Scientist: The target is a GH18 domain-containing protein from the PVC group of bacteria, possibly just one domain of it. Its site is mostly loops, rich in aromatic and charged residues.

Target sequence: MVMTWVPPYAIDKCRARLHEDIDGVGPKDALTHLALQFWLPTRAGGVEKTTRYGEISDATVIEFRDWAHQHGIRAMLCVYNSVNSWDWTLAQAGFAEHREEFARALVTEMERLGLDGIDIDLEGSGDFDSSKESYLTFIRDLAPRVHALKKQLTVDSFAYKWNAPNQTWWADLFPQVDGVNTMGYERIGAKAAEWRAYAAQKAAAGNNAAKLLIGVSGSKTDWLGNTAAEHMDWIAKDESVGVAIWDARFSAPYWQTAAAWKALARMRSGR

Starting 74-residue minibinder: MEVKDVSNMTEEEIKKYFMEMAQYMMNNPDKADEPEFIELTEQLKAQYIKGFEKYPDMKLTPAEQHKLYHVFNR

The predicted pose of the binder on its target:
Amino acid sequence: MVMTWVPPYAIDKCRARLHEDIDGVGPKDALTHLALQFWLPTRAGGVEKTTRYGEISDATVIEFRDWAHQHGIRAMLCVYNSVNSWDWTLAQAGFAEHREEFARALVTEMERLGLDGIDIDLEGSGDFDSSKESYLTFIRDLAPRVHALKKQLTVDSFAYKWNAPNQTWWADLFPQVDGVNTMGYERIGAKAAEWRAYAAQKAAAGNNAAKLLIGVSGSKTDWLGNTAAEHMDWIAKDESVGVAIWDARFSAPYWQTAAAWKALARMRSGR
Amino acid sequence: MEVKDVSNMTEEEIKKYFMEMAQYMMNNPDKADEPEFIELTEQLKAQYIKGFEKYPDMKLTPAEQHKLYHVFNR
């Protein structure tokens, strides 16, 4: 799996980058999943498009969907919980307080727009062990609904244990979902904290490595001696895991090369 | 936002500065790929790294860790 996101504040930039041809190859040849990060939970257990960065029309969603489908890419409804900051209470209104309503609302919105699945990007800060069971109960409720429609469910997870969802939840997530996207980014190298290192993430996934997508940065070039090229070299040599790129602006120079997209296109074909 | 040298700051001053950095970057996600913003955020990231080198046992709340991870590790 090769996944990226269109955030609500960079729609035009992501569109331009997704459509690029770089010496006969581009994102269209490599991506398997495109997540549209346009939706928030409501406190009443619904789901709505964000208006924080202006109106996002159904036509905009359909445009990205039709482009994705033209190139054999799954277009995903991404629900997240940031307005001015990441608000776990907004996420809990959905997955805990109004669980069944929220699951139905997500599926209804996905179907209304002809999307191919749901990506859960609900992120929390604080002691989350008390939220783990309600989050997992929500995923166990949502997954059968999505799969009955022959569609996919993915979740976005921290690679470490002190935010939510995290690596210690993966054993309970992998049975339900089609992919776990990690938020390790430019810190997957051997000098990273043990939890974020590529080898540690893969070891924690165990037999579920085929559902693990290693999160890499689309915008950073080098932090702590690791580059996008180094990240991709480790993933490409392994062939057992996917990749998740934040985000579809692909602004780092590595992503503006034909070599990057050829490597990912081989991963797409060999999966 | 001002780039400050953390070399002479206390642990509490560094945490406060880190929270200011994180909030500034979170308020400007549309600028993340702009050259002048990237230059600024790389300078802020250098001070973030230097702060942990000075205080390697710095204790952060999960909320503080989430903000810093989200802006400097993504």
């Amino acid at each position: 799996m090769v996944m990226t996101w269109v955030p609500p504040y960079a729609i035009d930039k992501c569109r331009a980058r997704l459509h690029e041809d770089i010496d006969g190859v581009g994102p269209k040849d490599a991506l398997t999943h495109l997540a549209l990060q346009f939706w928030l939970p409501t406190r009443a257990g619904g789901v709505e498009k964000t208006t924080r960065y202006g109106e996002i029309s159904d036509a905009t969603v359909i445009e990205f969907r039709d482009w994705a489908h033209q190139h054999g890419i799954r277009a995903m409804l991404c629900v997240y919980n940031s307005v001015n900051s990441w608000d776990w209470t907004l996420a809990q209104a959905g997955f805990a307080e109004h669980r069944e309503e929220f699951a139905r609302a997500l599926v209804t919105e996905m179907e209304r727009l002809g999307l191919d699945g749901i990506d859960i990007d609900l992120e929390g800060s604080g002691d989350f062990d008390s939220s783990k069971e309600s989050y997992l109960t929500f995923i166990r409720d949502l997954a059968p609904r999505v799969h009955a429609l022959k569609k996919q469910l993915t979740v976005d997870s921290f690679a470490y244990k002190w935010n939510a969802p995290n690596q210690t939840w993966w054993a309970d997530l992998f049975p339900q979902v089609d992919g776990v996207n990690t938020m390790g980014y430019e810190r997957i190298g051997a000098k990273a904290a043990e939890w974020r290192a590529y080898a540690a993430q893969k070891a924690a996934a165990g037999n579920n490595a085929a559902k693990l997508l290693i999160g890499v940065s689309g915008s950073k070039t080098d932090w702590l001696g690791n580059t996008a090229a180094e990240h991709m070299d480790w993933i490409a040599k392994d062939e057992s895991v996917g990749v998740a790129i934040w985000d579809a602006r692909f602004s780092a120079p590595y992503w503006q090369t034909a070599a990057a997209w050829k490597a990912l296109a081989r991963m797409r074909s060999g999966r | 936002m001002e780039v400050k040298d953390v070399s002479n700051m206390t642990e509490e001053e560094i945490k406060k500065y880190f929270m200011e950095m994180a909030q500034y970057m979170m308020n400007n996600p549309d600028k993340a790929d702009e050259p002048e913003f990237i230059e600024l955020t790389e300078q802020l990231k250098a001070q973030y790294i230097k702060g942990f080198e000075k205080y390697p046992d710095m204790k952060l709340t999960p909320a503080e860790q989430h903000k810093l991870y989200h802006v400097f590790n993504r």

Colleague: All structures and outcomes here are computed, not measured, so real binding may differ. Each variant mutates the incumbent, the best binder so far.

Scientist: Do D30V and H66Q weaken the interaction?

Colleague: Yes, it is predicted to weaken. In the incumbent, Asp30 rests against target Tyr9, while His66 nestles among target residues including Trp86 and Phe158 and hydrogen-bonds to Glu123. The variant cannot be placed reliably, so losing the histidine ring's fit is only a possible cause.

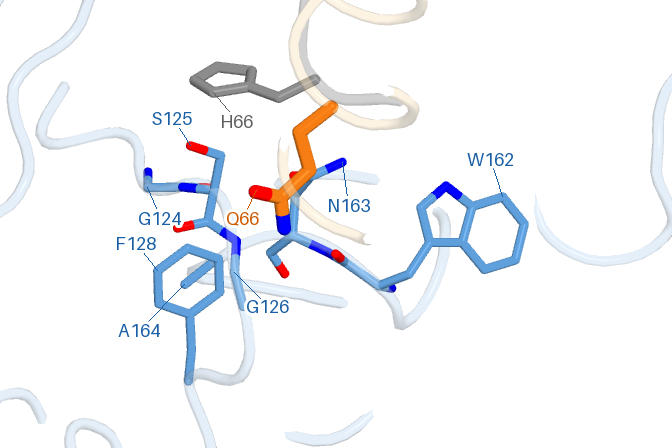
H66Q overlaid on the earlier pose near target Trp162 and Asn163, with the old side chain gray, the new orange and target residues blue. These views use one predicted model apiece and draw its polar contacts as dashes; the discussion ignores those that don't recur across predictions.

Scientist: Claim: D33E with I49F binds better. Agree or disagree?

Colleague: Disagree; predicted binding is worse. Binder Asp33 forms salt bridges with target Lys13 and Arg249, whereas binder Ile49 has no lasting contact. Glutamate's extra length may spoil that pairing, but the new pose is uncertain.

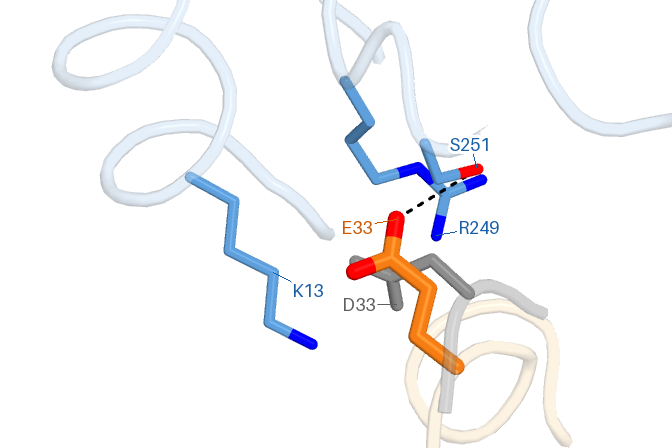
D33E beside target Lys13, Arg249 and Ser251.

Scientist: Do Q65K and R74A make the association less stable?

Colleague: No, modelled stability is about the same, so the incumbent stays. Binder Gln65 loses its hydrogen bond to target Trp162, Arg74 its packing against target Tyr185 and Trp246, and Glu34 its salt bridge to target Lys13. The contacts don't explain this tolerance.

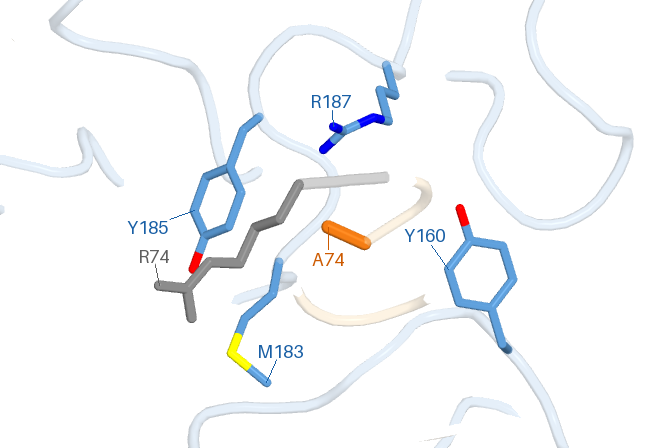
R74A near target Tyr185 and Arg187, with the old binder overlaid on the new pose.

Scientist: Briefly: D30L with F72T, and binding?

Colleague: Expected to impair it. Binder Asp30 meets target Tyr9, and binder Phe72 only grazes target Trp223. Without a dependable pose for the variant, the cause stays open.

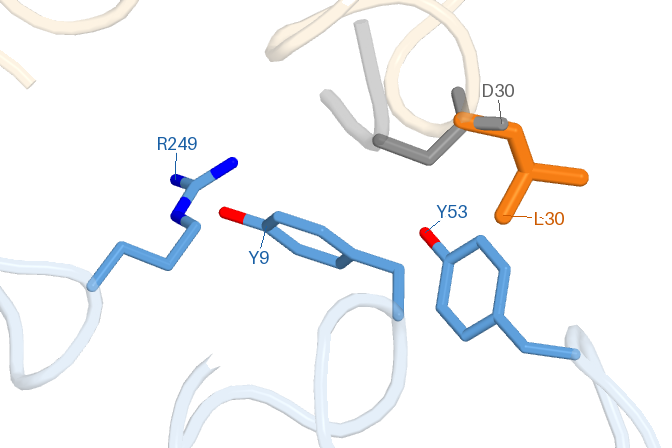
D30L near target Tyr9, Tyr53 and Arg249.

Scientist: Do M25S and Y69F weaken the interaction?

Colleague: No, the predicted interaction tightens, and both carry forward. Binder position 69 gives up hydrogen bonds to the target backbone at Met183 and Gly184. Its ring stays against target Phe158 and Met183, exchanging Tyr160 for Tyr185 and Glu186. This largely hydrophobic patch may prefer a ring without the hydroxyl, though binder position 25, lacking steady contact either way, could also contribute.

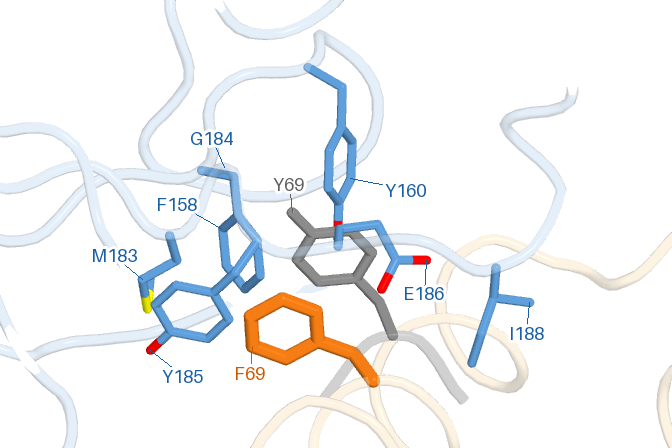
Y69F among target Phe158, Met183 and Tyr185.

Scientist: Claim: D33E with R74F beats this incumbent. Agree?

Colleague: Disagree; it is computed to bind worse. Binder Glu33 keeps the bridge to target Arg249 and hydrogen-bonds to Ser251, but loses Lys13 and approaches Asp247, which may repel it. Binder Phe74 abandons arginine's contacts with target Ser219 and Trp246.

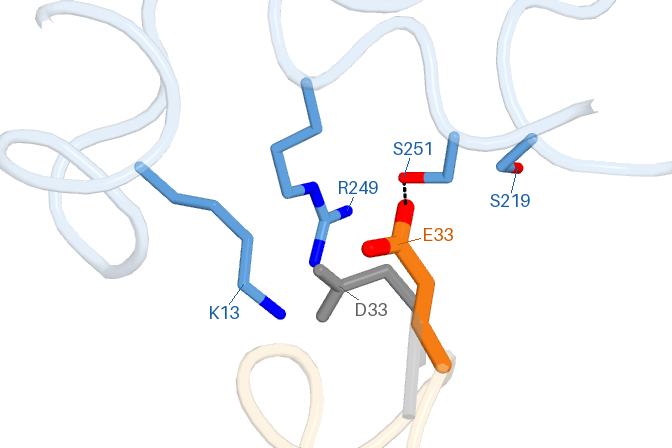
D33E near target Lys13, Ser219, Arg249 and Ser251.

Scientist: Do F69L and F72N destabilize the association?

Colleague: Yes, the modelled association becomes less stable. Binder Leu69 reaches target Phe158 and Tyr160 but misses Met183, Tyr185 and Glu186, suggesting that it underfills the patch. Binder position 72 also trades target Ile188 for Lys220.

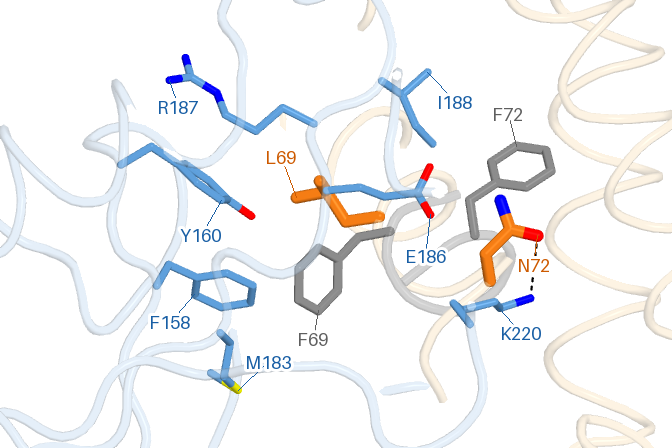
F69L and F72N near target Phe158, Met183, Ile188 and Lys220.

Scientist: In short, what do D33Y and L68K do to binding?

Colleague: They greatly impair it, by prediction. Binder Tyr33 still lies against target Arg249, but a neutral ring cannot replace aspartate's salt bridges. Binder position 68, previously without steady contact, now brings positive charge near target Arg187. Both changes plausibly hurt.

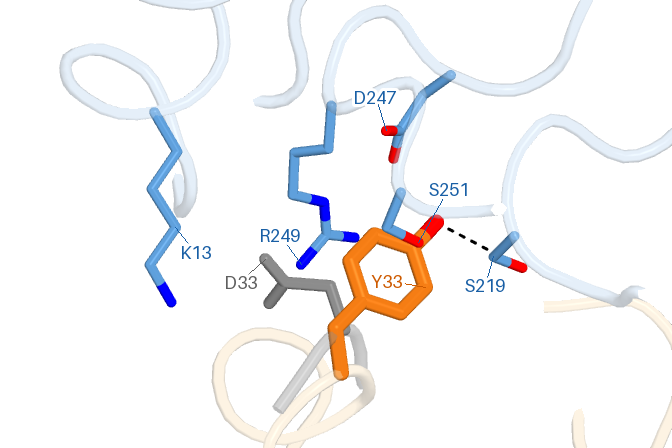
D33Y beside target Lys13, Arg249 and Ser251.

Scientist: Do D30G and E42M weaken the interaction?

Colleague: No, it is predicted to be essentially unaffected, and neither is kept. Binder Gly30 only brushes target Tyr9, where aspartate packed, while binder Met42 gains a faint contact with target Asp222. Either the aspartate is dispensable here or the effects offset.

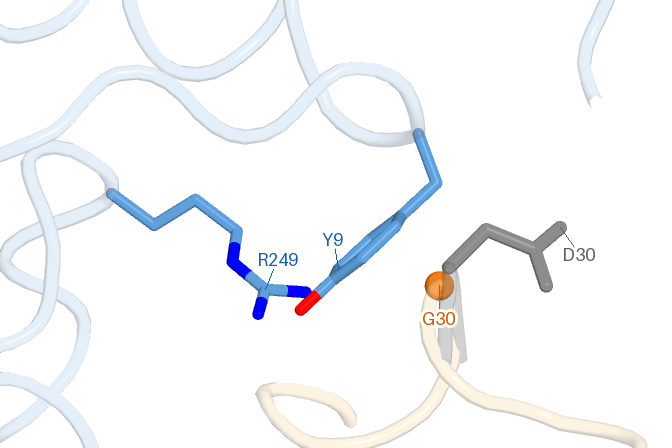
D30G near target Tyr9 and Arg249.

Scientist: Would you agree that P29V with K45E binds better?

Colleague: No; predicted binding is about equal, so the incumbent stays. Like proline, binder Val29 sits against target Tyr9 and Tyr53, with a backbone hydrogen bond to Arg249. Binder Glu45 replaces lysine's glancing contacts with a salt bridge to target Arg187, without net benefit.

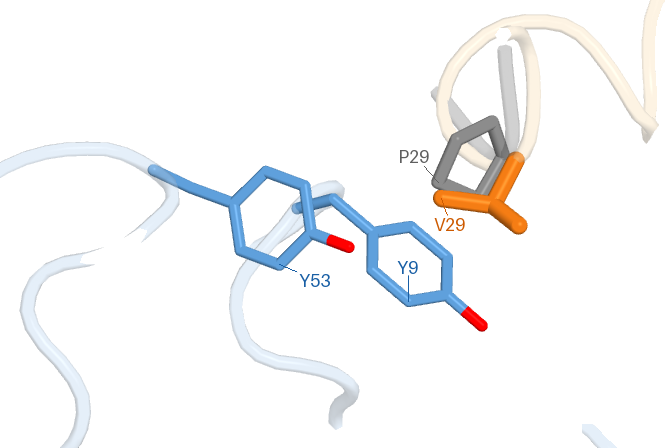
P29V beside target Tyr9 and Tyr53.

Scientist: Do Y48H and Q65M make the association less stable?

Colleague: No, computed stability is about the same, and neither carries forward. Binder Met65 leans on target Trp162 as glutamine does, suggesting that this contact needn't be polar. Binder His48 loses tyrosine's packing against target Ile188 and merely skims Arg187.

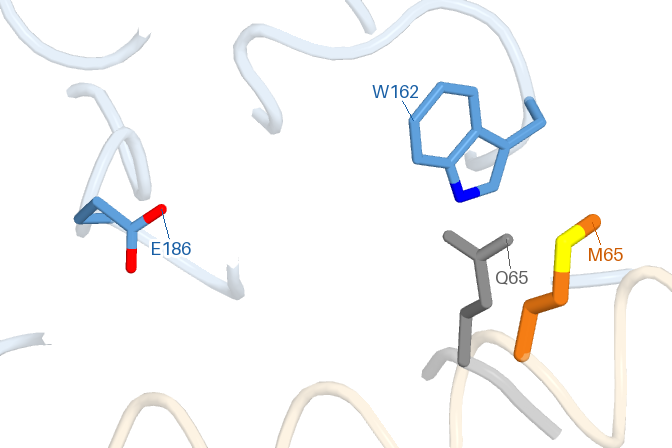
Q65M near target Trp162 and Glu186.

Scientist: Briefly: E34K with R74Q?

Colleague: A large predicted loss of binding. Reversing the charge at binder position 34 removes its salt bridge to target Lys13. Binder Gln74 loses the backbone hydrogen bond to target Ser219 and most contact with Trp246. Either could matter.

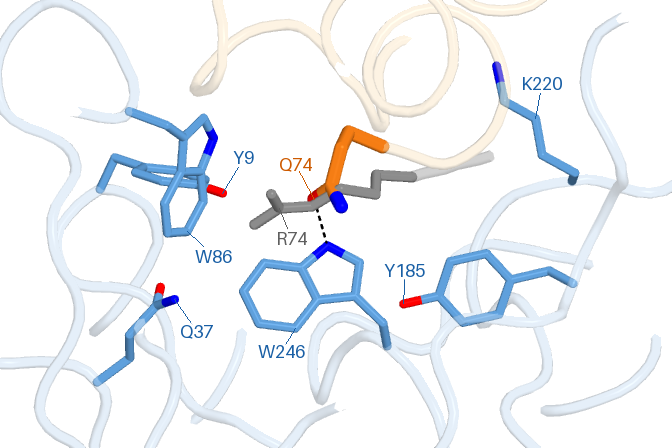
R74Q near target Tyr185, Lys220 and Trp246.

Scientist: Do P29I and E42L weaken the interaction?

Colleague: No, it tightens in the prediction, and both are kept. Binder Ile29 retains proline's contacts, perhaps covering target Tyr9 and Tyr53 more fully. Binder position 42 has no persistent contact before or after, but binder Lys45 gains a salt bridge to target Glu186. Neither mutation can be credited alone.

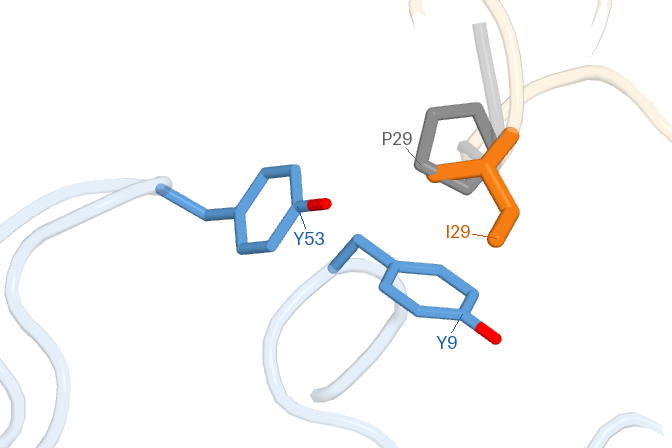
P29I beside target Tyr9 and Tyr53.

Scientist: Claim: M26R with K45L is a better binder. Agree?

Colleague: Disagree; it is expected to bind worse. Binder Leu45 meets target Trp223 and avoids lysine's like-charge encounter with Arg187, but sacrifices the bridge to Glu186, which may cost more. Binder position 26 stays marginal.

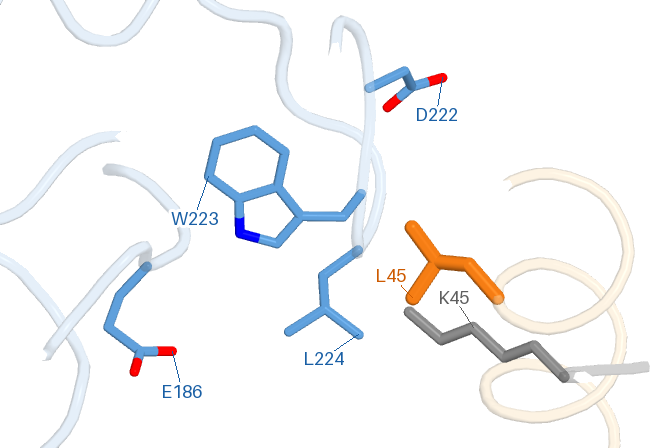
K45L near target Glu186 and Trp223.

Scientist: Do D30S and F72L destabilize the association?

Colleague: Yes, predicted stability falls. Binder Ser30 stays against target Tyr9, but backbone hydrogen bonds from binder positions 30 and 29 to target Lys13 and Arg249 disappear. Binder Leu72 gains one to target Lys220, apparently too little compensation.

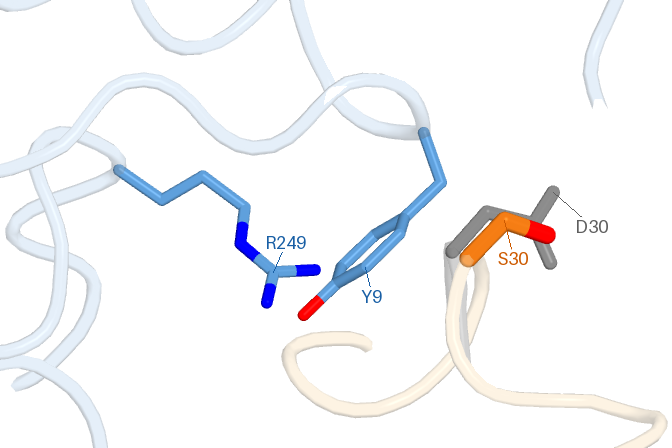
D30S near target Tyr9 and Arg249.

Scientist: Briefly: F69V with R74G, and binding?

Colleague: Modelled as greatly impaired. Binder Val69 scarcely reaches the aromatic patch that phenylalanine occupies. Binder Gly74 forfeits arginine's salt bridges to target Asp121 and Glu123, its packing against Tyr185 and Trp246, and its backbone hydrogen bond to Lys220. Both truncations may contribute.

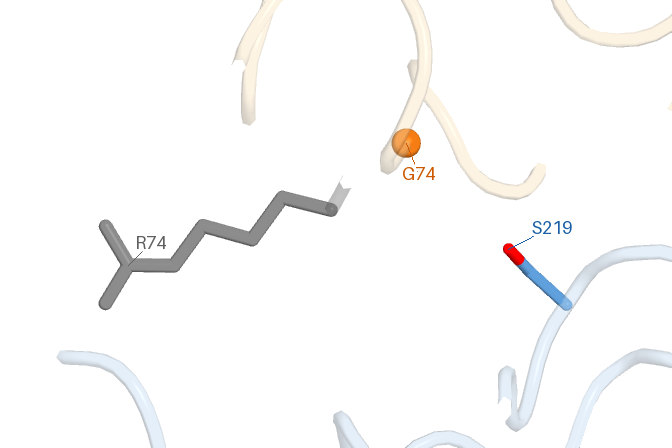
R74G near target Ser219, with the old binder overlaid on the new pose.

Scientist: Do I38V, P62G, N73Y and R74S weaken the interaction?

Colleague: No, the predicted interaction tightens, and all are kept. Binder Tyr73 settles against target Glu186, which asparagine only grazes. Binder Ser74 loses arginine's salt bridges but keeps target Tyr185 and the backbone hydrogen bond to Lys220, adding one to Ser217. Binder Val38 stays peripheral, and Gly62 loosens contact with target Ser125 and Gly126. The tail may fit better, though no mutation is isolated.

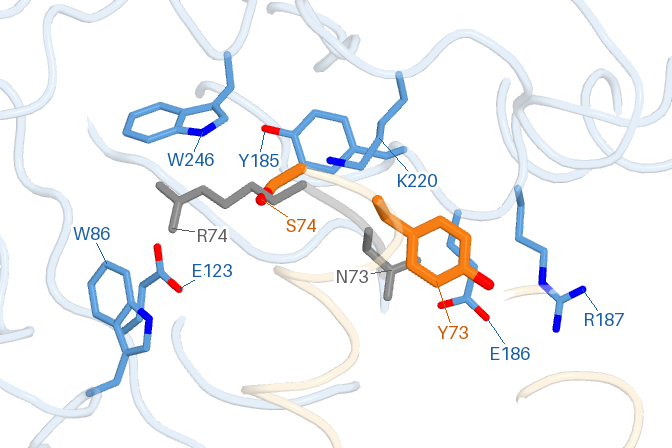
R74S and N73Y near target Tyr185, Glu186 and Lys220.

Scientist: Which design is best overall?

Colleague: That variant, predicted to bind far better than the start, with a confidently modelled interface. It carries M25S, P29I, I38V, E42L, P62G, Y69F, N73Y and R74S.

Its sequence: MEVKDVSNMTEEEIKKYFMEMAQYSMNNIDKADEPEFVELTLQLKAQYIKGFEKYPDMKLTGAEQHKLFHVFYS

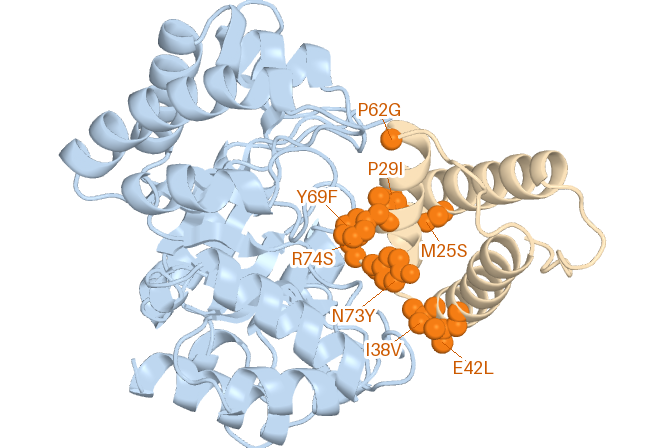
The final complex, target pale blue and binder pale orange, with side chains that differ from the start as orange spheres.

Scientist: What does this target want from a binder?

Colleague: The predictions favor a hydrophobic residue at binder position 29, against target Tyr9 and Tyr53, and acids at binder positions 33 and 34 facing target Lys13, with the short Asp33 also reaching target Arg249. On the binder's third helix, they favor Phe69 against target Phe158, Met183 and Tyr185, and retain binder His66 and His70 beside target Trp86 and Glu123. The binder's tail can trade Arg74 for serine alongside Tyr73.

Because the mutations come in groups, individual lessons are inferences. Still, the predictions argue against lengthening or neutralizing binder Asp33, reversing Glu34's charge, placing branched hydrophobic residues at position 30, or shrinking Phe69 to an aliphatic side chain.